The target is Diphthamide biosynthesis protein 3 from Diacronema lutheri.

Target sequence: MVSNDVPVYDSIAFKDMEFDASTQTYWHACPCGDMFVISADELRSGETIAHCNDCSLIIRVQLDGDAKRLLGMGDAIAVDPARGACDHEPLAVPVPT

Starting minibinder sequence: SRLRELSKEELLELLKNDRPEFVKEFEELVKSGDLDEAVEIMENIVEALGEKAGDEAREALEKLKKSKGGSKLEFQKAASKLFKIIARAAS

Structure prediction before any mutation:
């Protein structure tokens, strides 16, 4: 269920957000010259709307199973104990079916 | 990013007249970690402002240069502040 059906400027895939590890903040440039921000904690709580720091524009962050695993939300089924690194290593996780 | 191909006057004109496009192209430099190039782009815009730049723009540019040692978020925050100062100076 999306938050209040408000119109968003864009919908951005989680993988396309930039991440700042020291502040645990995801961000994306805003056309106004500032940026949209949403924290990892906000995403974990179910929030998907990132607000611009300067203007009234908003975006929706699209979470997938990989995003939820990275955030620690626990919805993905992980049969194999192999885990992807969060940093720079691409994840190739076999998912037995 | 296409910003590398523009003169300092063209960069200033793009930021003034099509900020969404400038911001999109600038973010590509930051995402790819081309922070030295991103600083050079902003240096060129401040140079194109010339006398209009004032101390505020030059101080913000120095903060941007120092932010290269921090996170991309810190760099983008410094860049966003500089965008606003340039927009005010150019208007």
């Amino acid at each position: 269920m999306v938050s209040n059906d408000v119109p968003v400027y864009d919908s951005i895939a989680f993988k396309d957000m930039e991440f700042d590890a020291s502040t645990q903040t995801y961000w994306h440039a805003c056309p106004c010259g500032d940026m949209f921000v949403i924290s990892a904690d906000e995403l974990r709580s179910g929030e998907t709307i990132a607000h611009c720091n300067d203007c009234s524009l908003i975006i929706r962050v699209q979470l997938d199973g990989d995003a939820k695993r990275l955030l620690g939300m626990g919805d993905a089924i992980a049969v194999d104990p192999a885990r992807g690194a969060c940093d720079h290593e691409p994840l190739a996780v076999p998912v037995p079916t | 990013s296409r910003l590398r191909e523009l003169s300092k006057e063209e960069l200033l004109e793009l930021l003034k007249n099509d900020r969404p496009e400038f911001v999109k192209e600038f973010e590509e430099l930051v995402k790819s970690g081309d922070l030295d190039e991103a600083v050079e782009i902003m240096e060129n815009i401040v140079e194109a402002l010339g006398e209009k730049a004032g101390d505020e723009a030059r101080e913000a540019l120095e903060k941007l240069k120092k932010s290269k040692g921090g996170s991309k978020l810190e760099f983008q925050k410094a860049a966003s502040k500089l965008f606003k100062i340039i927009a005010r100076a150019a208007s």

All structures and outcomes here come from computed predictions rather than measurements, and real binding may differ.

## Candidate 1: position 20

P20→F ranks lower than the starting design. In helix 2 of the binder, P20 rests against the target's loop residue P31. Phenylalanine keeps that contact and reaches the target's Y9, while the binder's F83 and K84 pick up contacts with the target's C32 and D34, respectively. However, the binder's R19 comes away from C32, losing its hydrogen bond to the backbone there. The bulky ring may shift how the helix meets the loop, at a cost the new contacts don't repay.

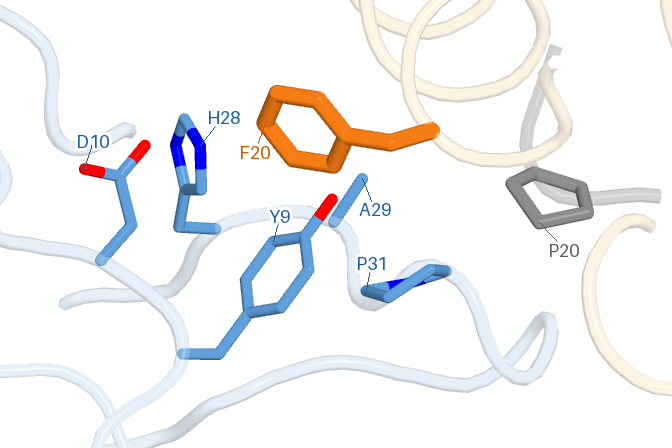
P20→F near the target's Y9 and P31, with the old side chain in gray, the new one in orange and target residues in blue. Here and below, any dashes link polar atoms that lie close in one sampled model; some don't hold up in repeat predictions, and the text doesn't count them.

## Candidate 2: position 76

Q76→L ranks far lower than the starting design. The binder's Q76, in helix 5, lies against W27 and M35 on the target's strands. Leucine might seem a natural partner for these hydrophobic residues, yet the model can no longer place the binder reliably. That leaves no contacts to interpret, though a forked aliphatic tip may fit here less well than glutamine's flat amide.

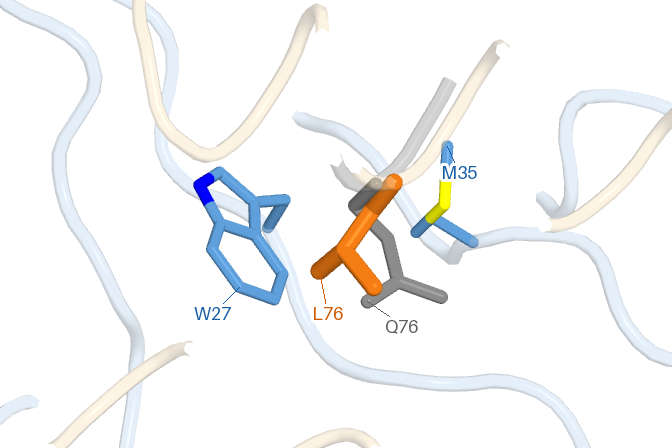
Q76→L beside the target's W27 and M35.

## Candidate 3: position 73

L73→Q underperforms the starting design in silico. The binder's L73, also in helix 5, touches the target's D20, W27 and M35. Glutamine reaches the same residues, and the binder's E27 even gains a contact with W27. The likely difference is chemical: a polar amide gives up favorable interactions with water when it lies against tryptophan and methionine, whereas leucine benefits from being covered.

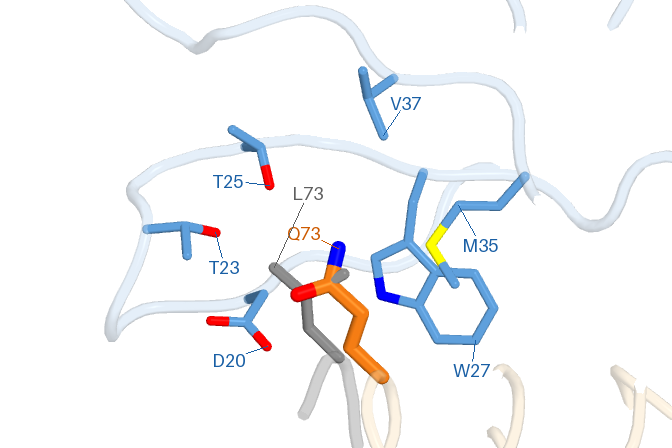
L73→Q with the target's D20, W27 and M35.

## Candidate 4: position 84

With K84→D, the design ranks far below the starting one. The binder's K84, in helix 5, forms salt bridges with the target's D34, on a strand, and D54, in a loop. With aspartate there, no dependable binding arrangement emerges. The edit puts a short, negative side chain where a long, positive one faced acidic partners, so it plausibly turns attraction into repulsion.

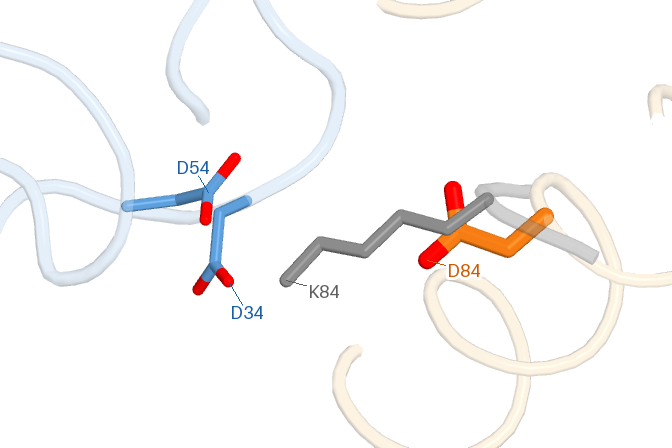
K84→D facing the target's D34 and D54.

## Candidate 5: position 73

L73→E underperforms the starting design by a wide margin in silico. Leucine's contacts with the target's D20, W27 and M35 give way to a complex too uncertain to read. Glutamate would bring a negative charge next to D20 and onto a largely hydrophobic surface. Both should be unfavorable, which may be why it fares worse than the similarly shaped but neutral glutamine.

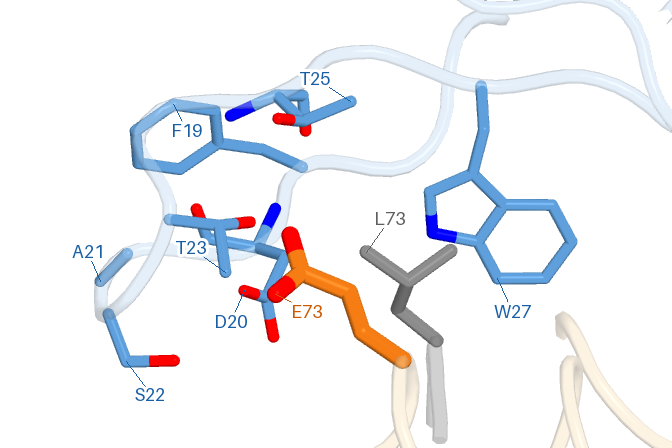
L73→E laid onto the earlier design's pose, near the target's D20, T25 and W27.

## Candidate 6: position 73

L73→M outperforms the starting design in silico and becomes the current lead. Methionine keeps leucine's contacts with the target's D20, W27 and M35 and extends to T25. It is nonpolar like leucine, but longer, unbranched and more flexible, which probably lets it follow the strand surface more closely. Together with the glutamine and glutamate results, this suggests that reach helps here provided the side chain stays hydrophobic.

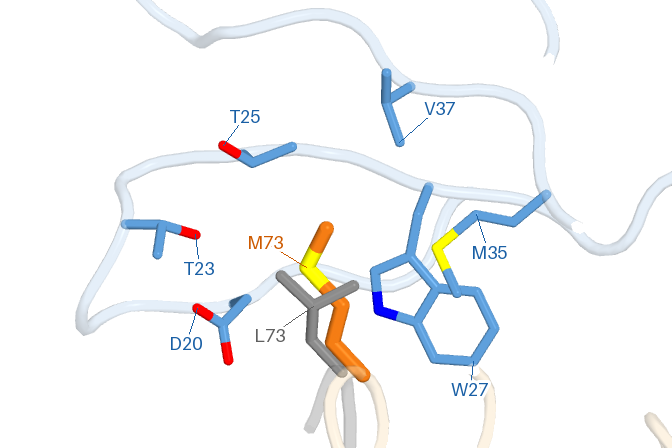
L73→M among the target's D20, T25, W27 and M35.

## Candidate 7: position 72

K72→Y ranks far lower than the current lead. The binder's K72 sits in helix 5 at the edge of the interface, only grazing the target's E18 and W27. Tyrosine still brushes W27 but no longer reaches E18. Such faint contacts don't explain so large a drop. One possibility is that lysine's charge helps at a distance on this acidic target; another is that the ring is awkward to accommodate.

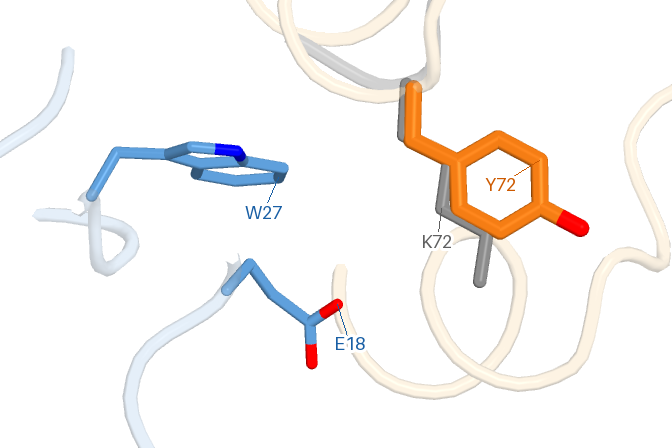
K72→Y near the target's E18 and W27.

## Candidate 8: position 31

K31→P puts the design far below the current lead in the ranking. The binder's K31, in helix 2, leans against the target's E18, and proline keeps that contact. The losses lie further back along the helix: the binder's R19 stops resting against the target's C32, P20 leaves the target's P31, and E27 loses its hydrogen bond to the backbone of the target's A29. Proline cannot donate the backbone hydrogen bond a helix relies on, so it probably distorts helix 2. It also removes a positive charge beside E18.

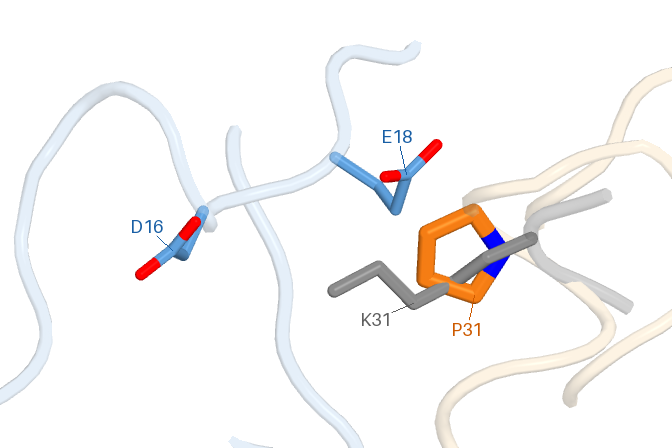
K31→P near the target's D16 and E18.

## Candidate 9: position 27

E27→S ranks higher than the current lead and takes its place, carrying M73 along. In the previous lead, the binder's E27 in helix 2 lies against the target's A29 and hydrogen bonds to its backbone and to H28. Serine gives up those bonds and only skims A29, while the binder's V23 gains a contact with the target's G33.

A smaller residue may let the helix settle closer, and removing a negative charge may suit an acidic target. Either way, hydrogen bonds in a model do not prove that a side chain is the best choice for its position.

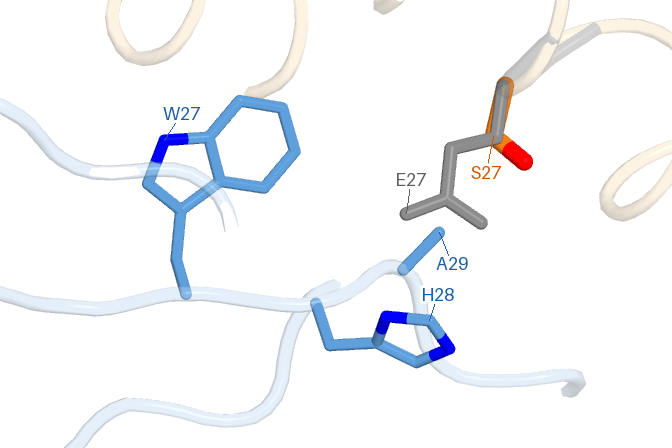
E27→S beside the target's W27, H28 and A29.

## Candidate 10: position 71

S71→T ranks about level with the current lead, so serine stays. The binder's S71, in the loop before helix 5, hydrogen bonds to the target's D20. Threonine preserves that bond and adds some close contact with the same residue. The hydroxyl they share seems to be the useful feature, and the extra methyl group brings no clear benefit.

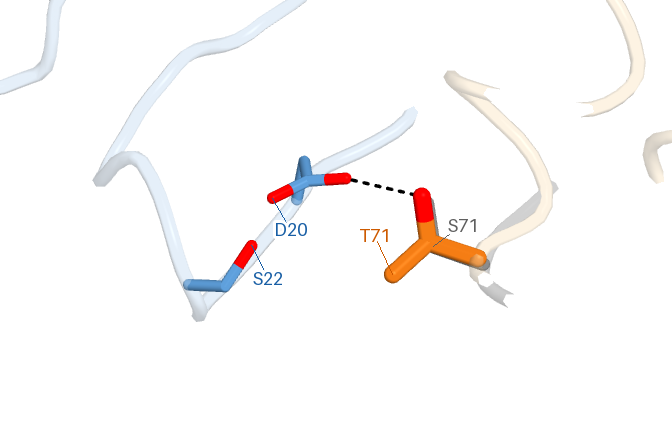
S71→T near the target's D20 and S22.

## Candidate 11: position 23

V23→I falls far behind the current lead in the ranking. The binder's V23, in helix 2, sits against the target's G33, and so does isoleucine, so the contacts alone don't account for the result. Glycine has no side chain, meaning that position 23 meets the target's backbone directly. There may be too little room there for even one more carbon.

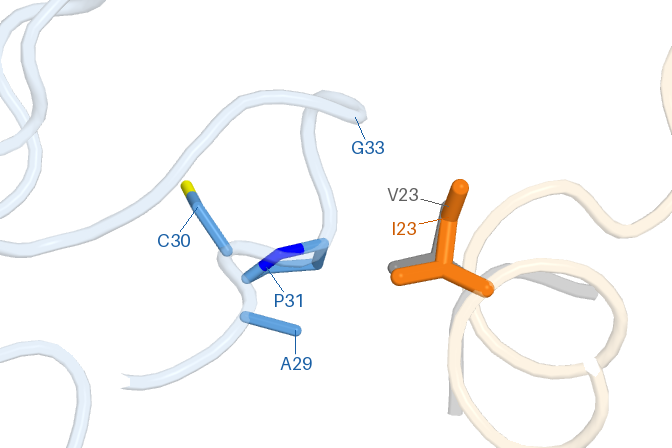
V23→I next to the target's C30, P31 and G33.

## Candidate 12: position 76

Q76→F outperforms the current lead in silico and replaces it, joining M73 and S27. Glutamine touches the target's W27 and M35; phenylalanine keeps both and spreads to A29 and D34. The binder's S80 loses its own contact with D34, apparently at little cost. A broad, flat ring is well suited to lying across strands beside a tryptophan and a methionine. Since leucine did so poorly here, shape probably matters as well as hydrophobicity.

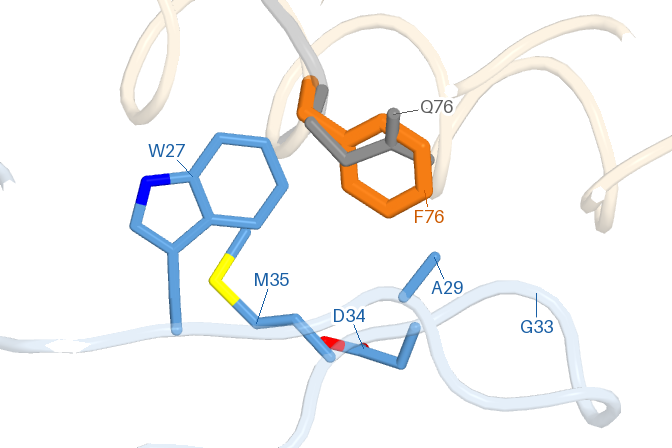
Q76→F with the target's W27, A29, D34 and M35.

## Candidate 13: position 84

K84→R leaves the ranking essentially unchanged, and the current lead keeps its lysine. The binder's K84 forms salt bridges with the target's D34 and D54, while arginine pairs only with D34. Set beside the aspartate result, this suggests that a positive charge facing the acidic patch matters more than the exact pairing.

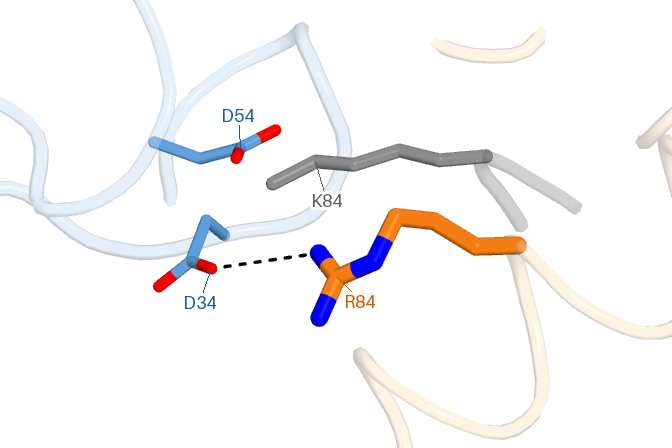
K84→R facing the target's D34 and D54.

## Candidate 14: position 76

F76→L heavily underperforms the current lead in silico. Leucine still touches the target's W27, A29 and M35 but loses phenylalanine's reach to D34. The binder's S80 now touches and hydrogen bonds to D34, and R19 regains close contact with the target's C32, but these gains do not compensate. Leucine has now ranked far below both glutamine and phenylalanine. Each of those ends in a planar group, supporting the inference that this site prefers a flat side chain to a forked one.

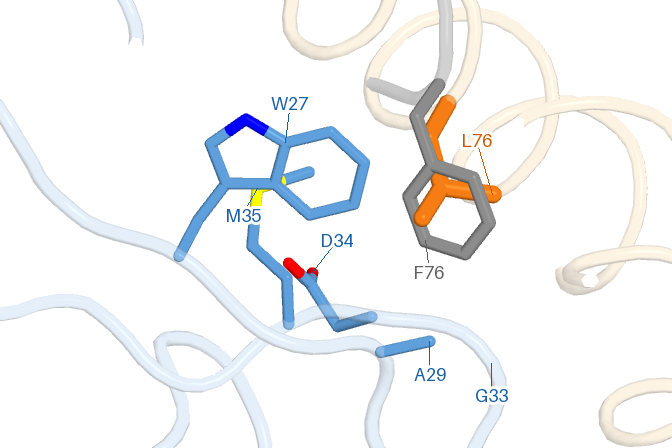
F76→L with the target's W27, A29, D34 and M35.

## Candidate 15: position 83

F83→G ranks about the same as the current lead and is not carried forward. The binder's F83, in helix 5, lies against the target's G33. Glycine makes no lasting contact with the target, and the binder's V23 also comes away from G33. Since removing a whole ring changes so little, F83 appears to add little to predicted binding. The result also cautions against crediting the V23 contact alone for the earlier gain from E27→S.

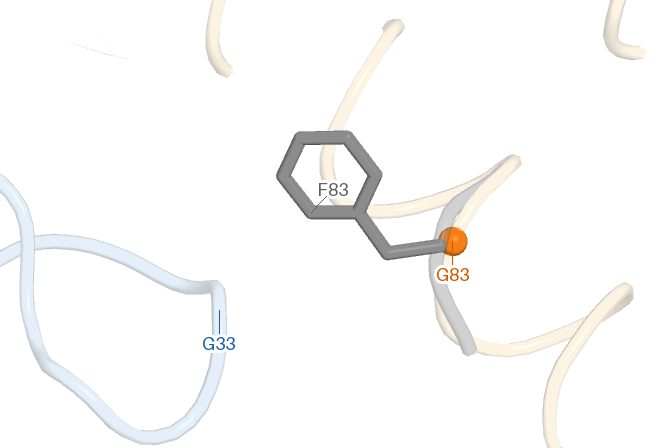
F83→G near the target's G33.

## Candidate 16: position 23

V23→L ranks lower than the current lead, which keeps its valine. Leucine preserves the contact with the target's G33 and adds one with the target's P31, while the binder's R19 settles against C32 on the same loop. As with isoleucine, the larger side chain does not help, consistent with limited space. Leucine branches further from the backbone and may turn aside more easily, which could explain its milder penalty.

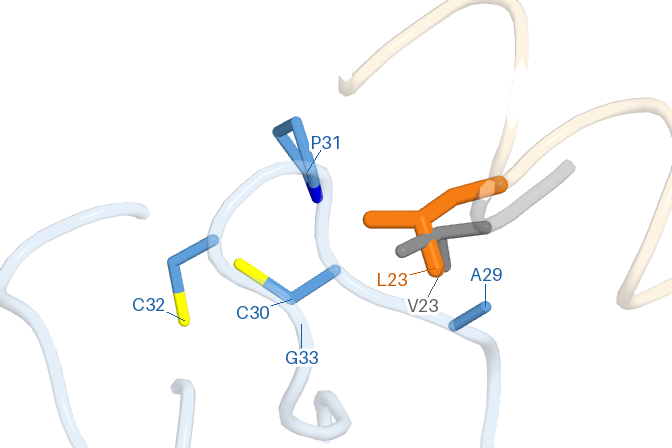
V23→L next to the target's P31, C32 and G33.

## The resulting design

The best design overall is candidate 12, carrying E27→S + L73→M + Q76→F. It ranks far higher than the starting design, and its interface is predicted with confidence.

Final sequence: SRLRELSKEELLELLKNDRPEFVKEFSELVKSGDLDEAVEIMENIVEALGEKAGDEAREALEKLKKSKGGSKMEFFKAASKLFKIIARAAS

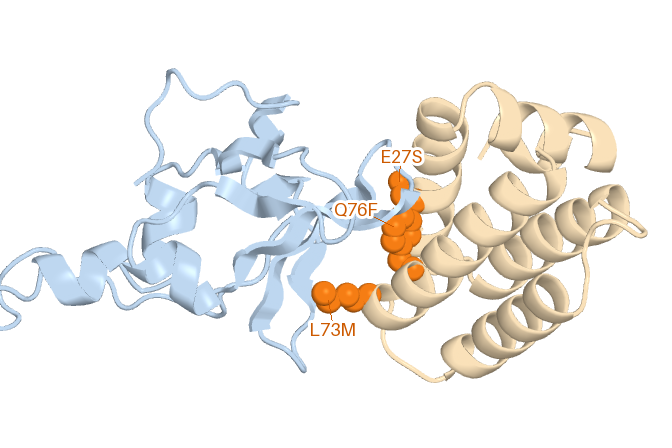
The final complex, with the target in pale blue, the binder in pale orange and the side chains that differ from the start as orange spheres.

## What the predictions favor

The predictions favor an interface built on helix 5 covering the target's W27 and M35. Binder position 73 does best with a long, flexible, nonpolar methionine, and position 76 with the flat ring of phenylalanine. Polar partners flank this core: a hydroxyl at binder position 71, from serine or threonine, for the target's D20, and lysine or arginine at 84 for the acidic patch around the target's D34 and D54. The binder's F83 appears dispensable.

Along helix 2, the predictions prefer compact residues facing the target's A29 to G33 stretch: proline at 20, valine at 23 and serine at 27. The binder's R19 and S80 hydrogen bond to the backbone of that stretch, though neither was edited.

The edits to avoid, going by the predictions, are acidic residues at binder positions 73 and 84, glutamine at 73, leucine at 76 and extra bulk at 20 or 23. The lysines at 31 and 72 are also best kept rather than exchanged for proline and tyrosine, respectively.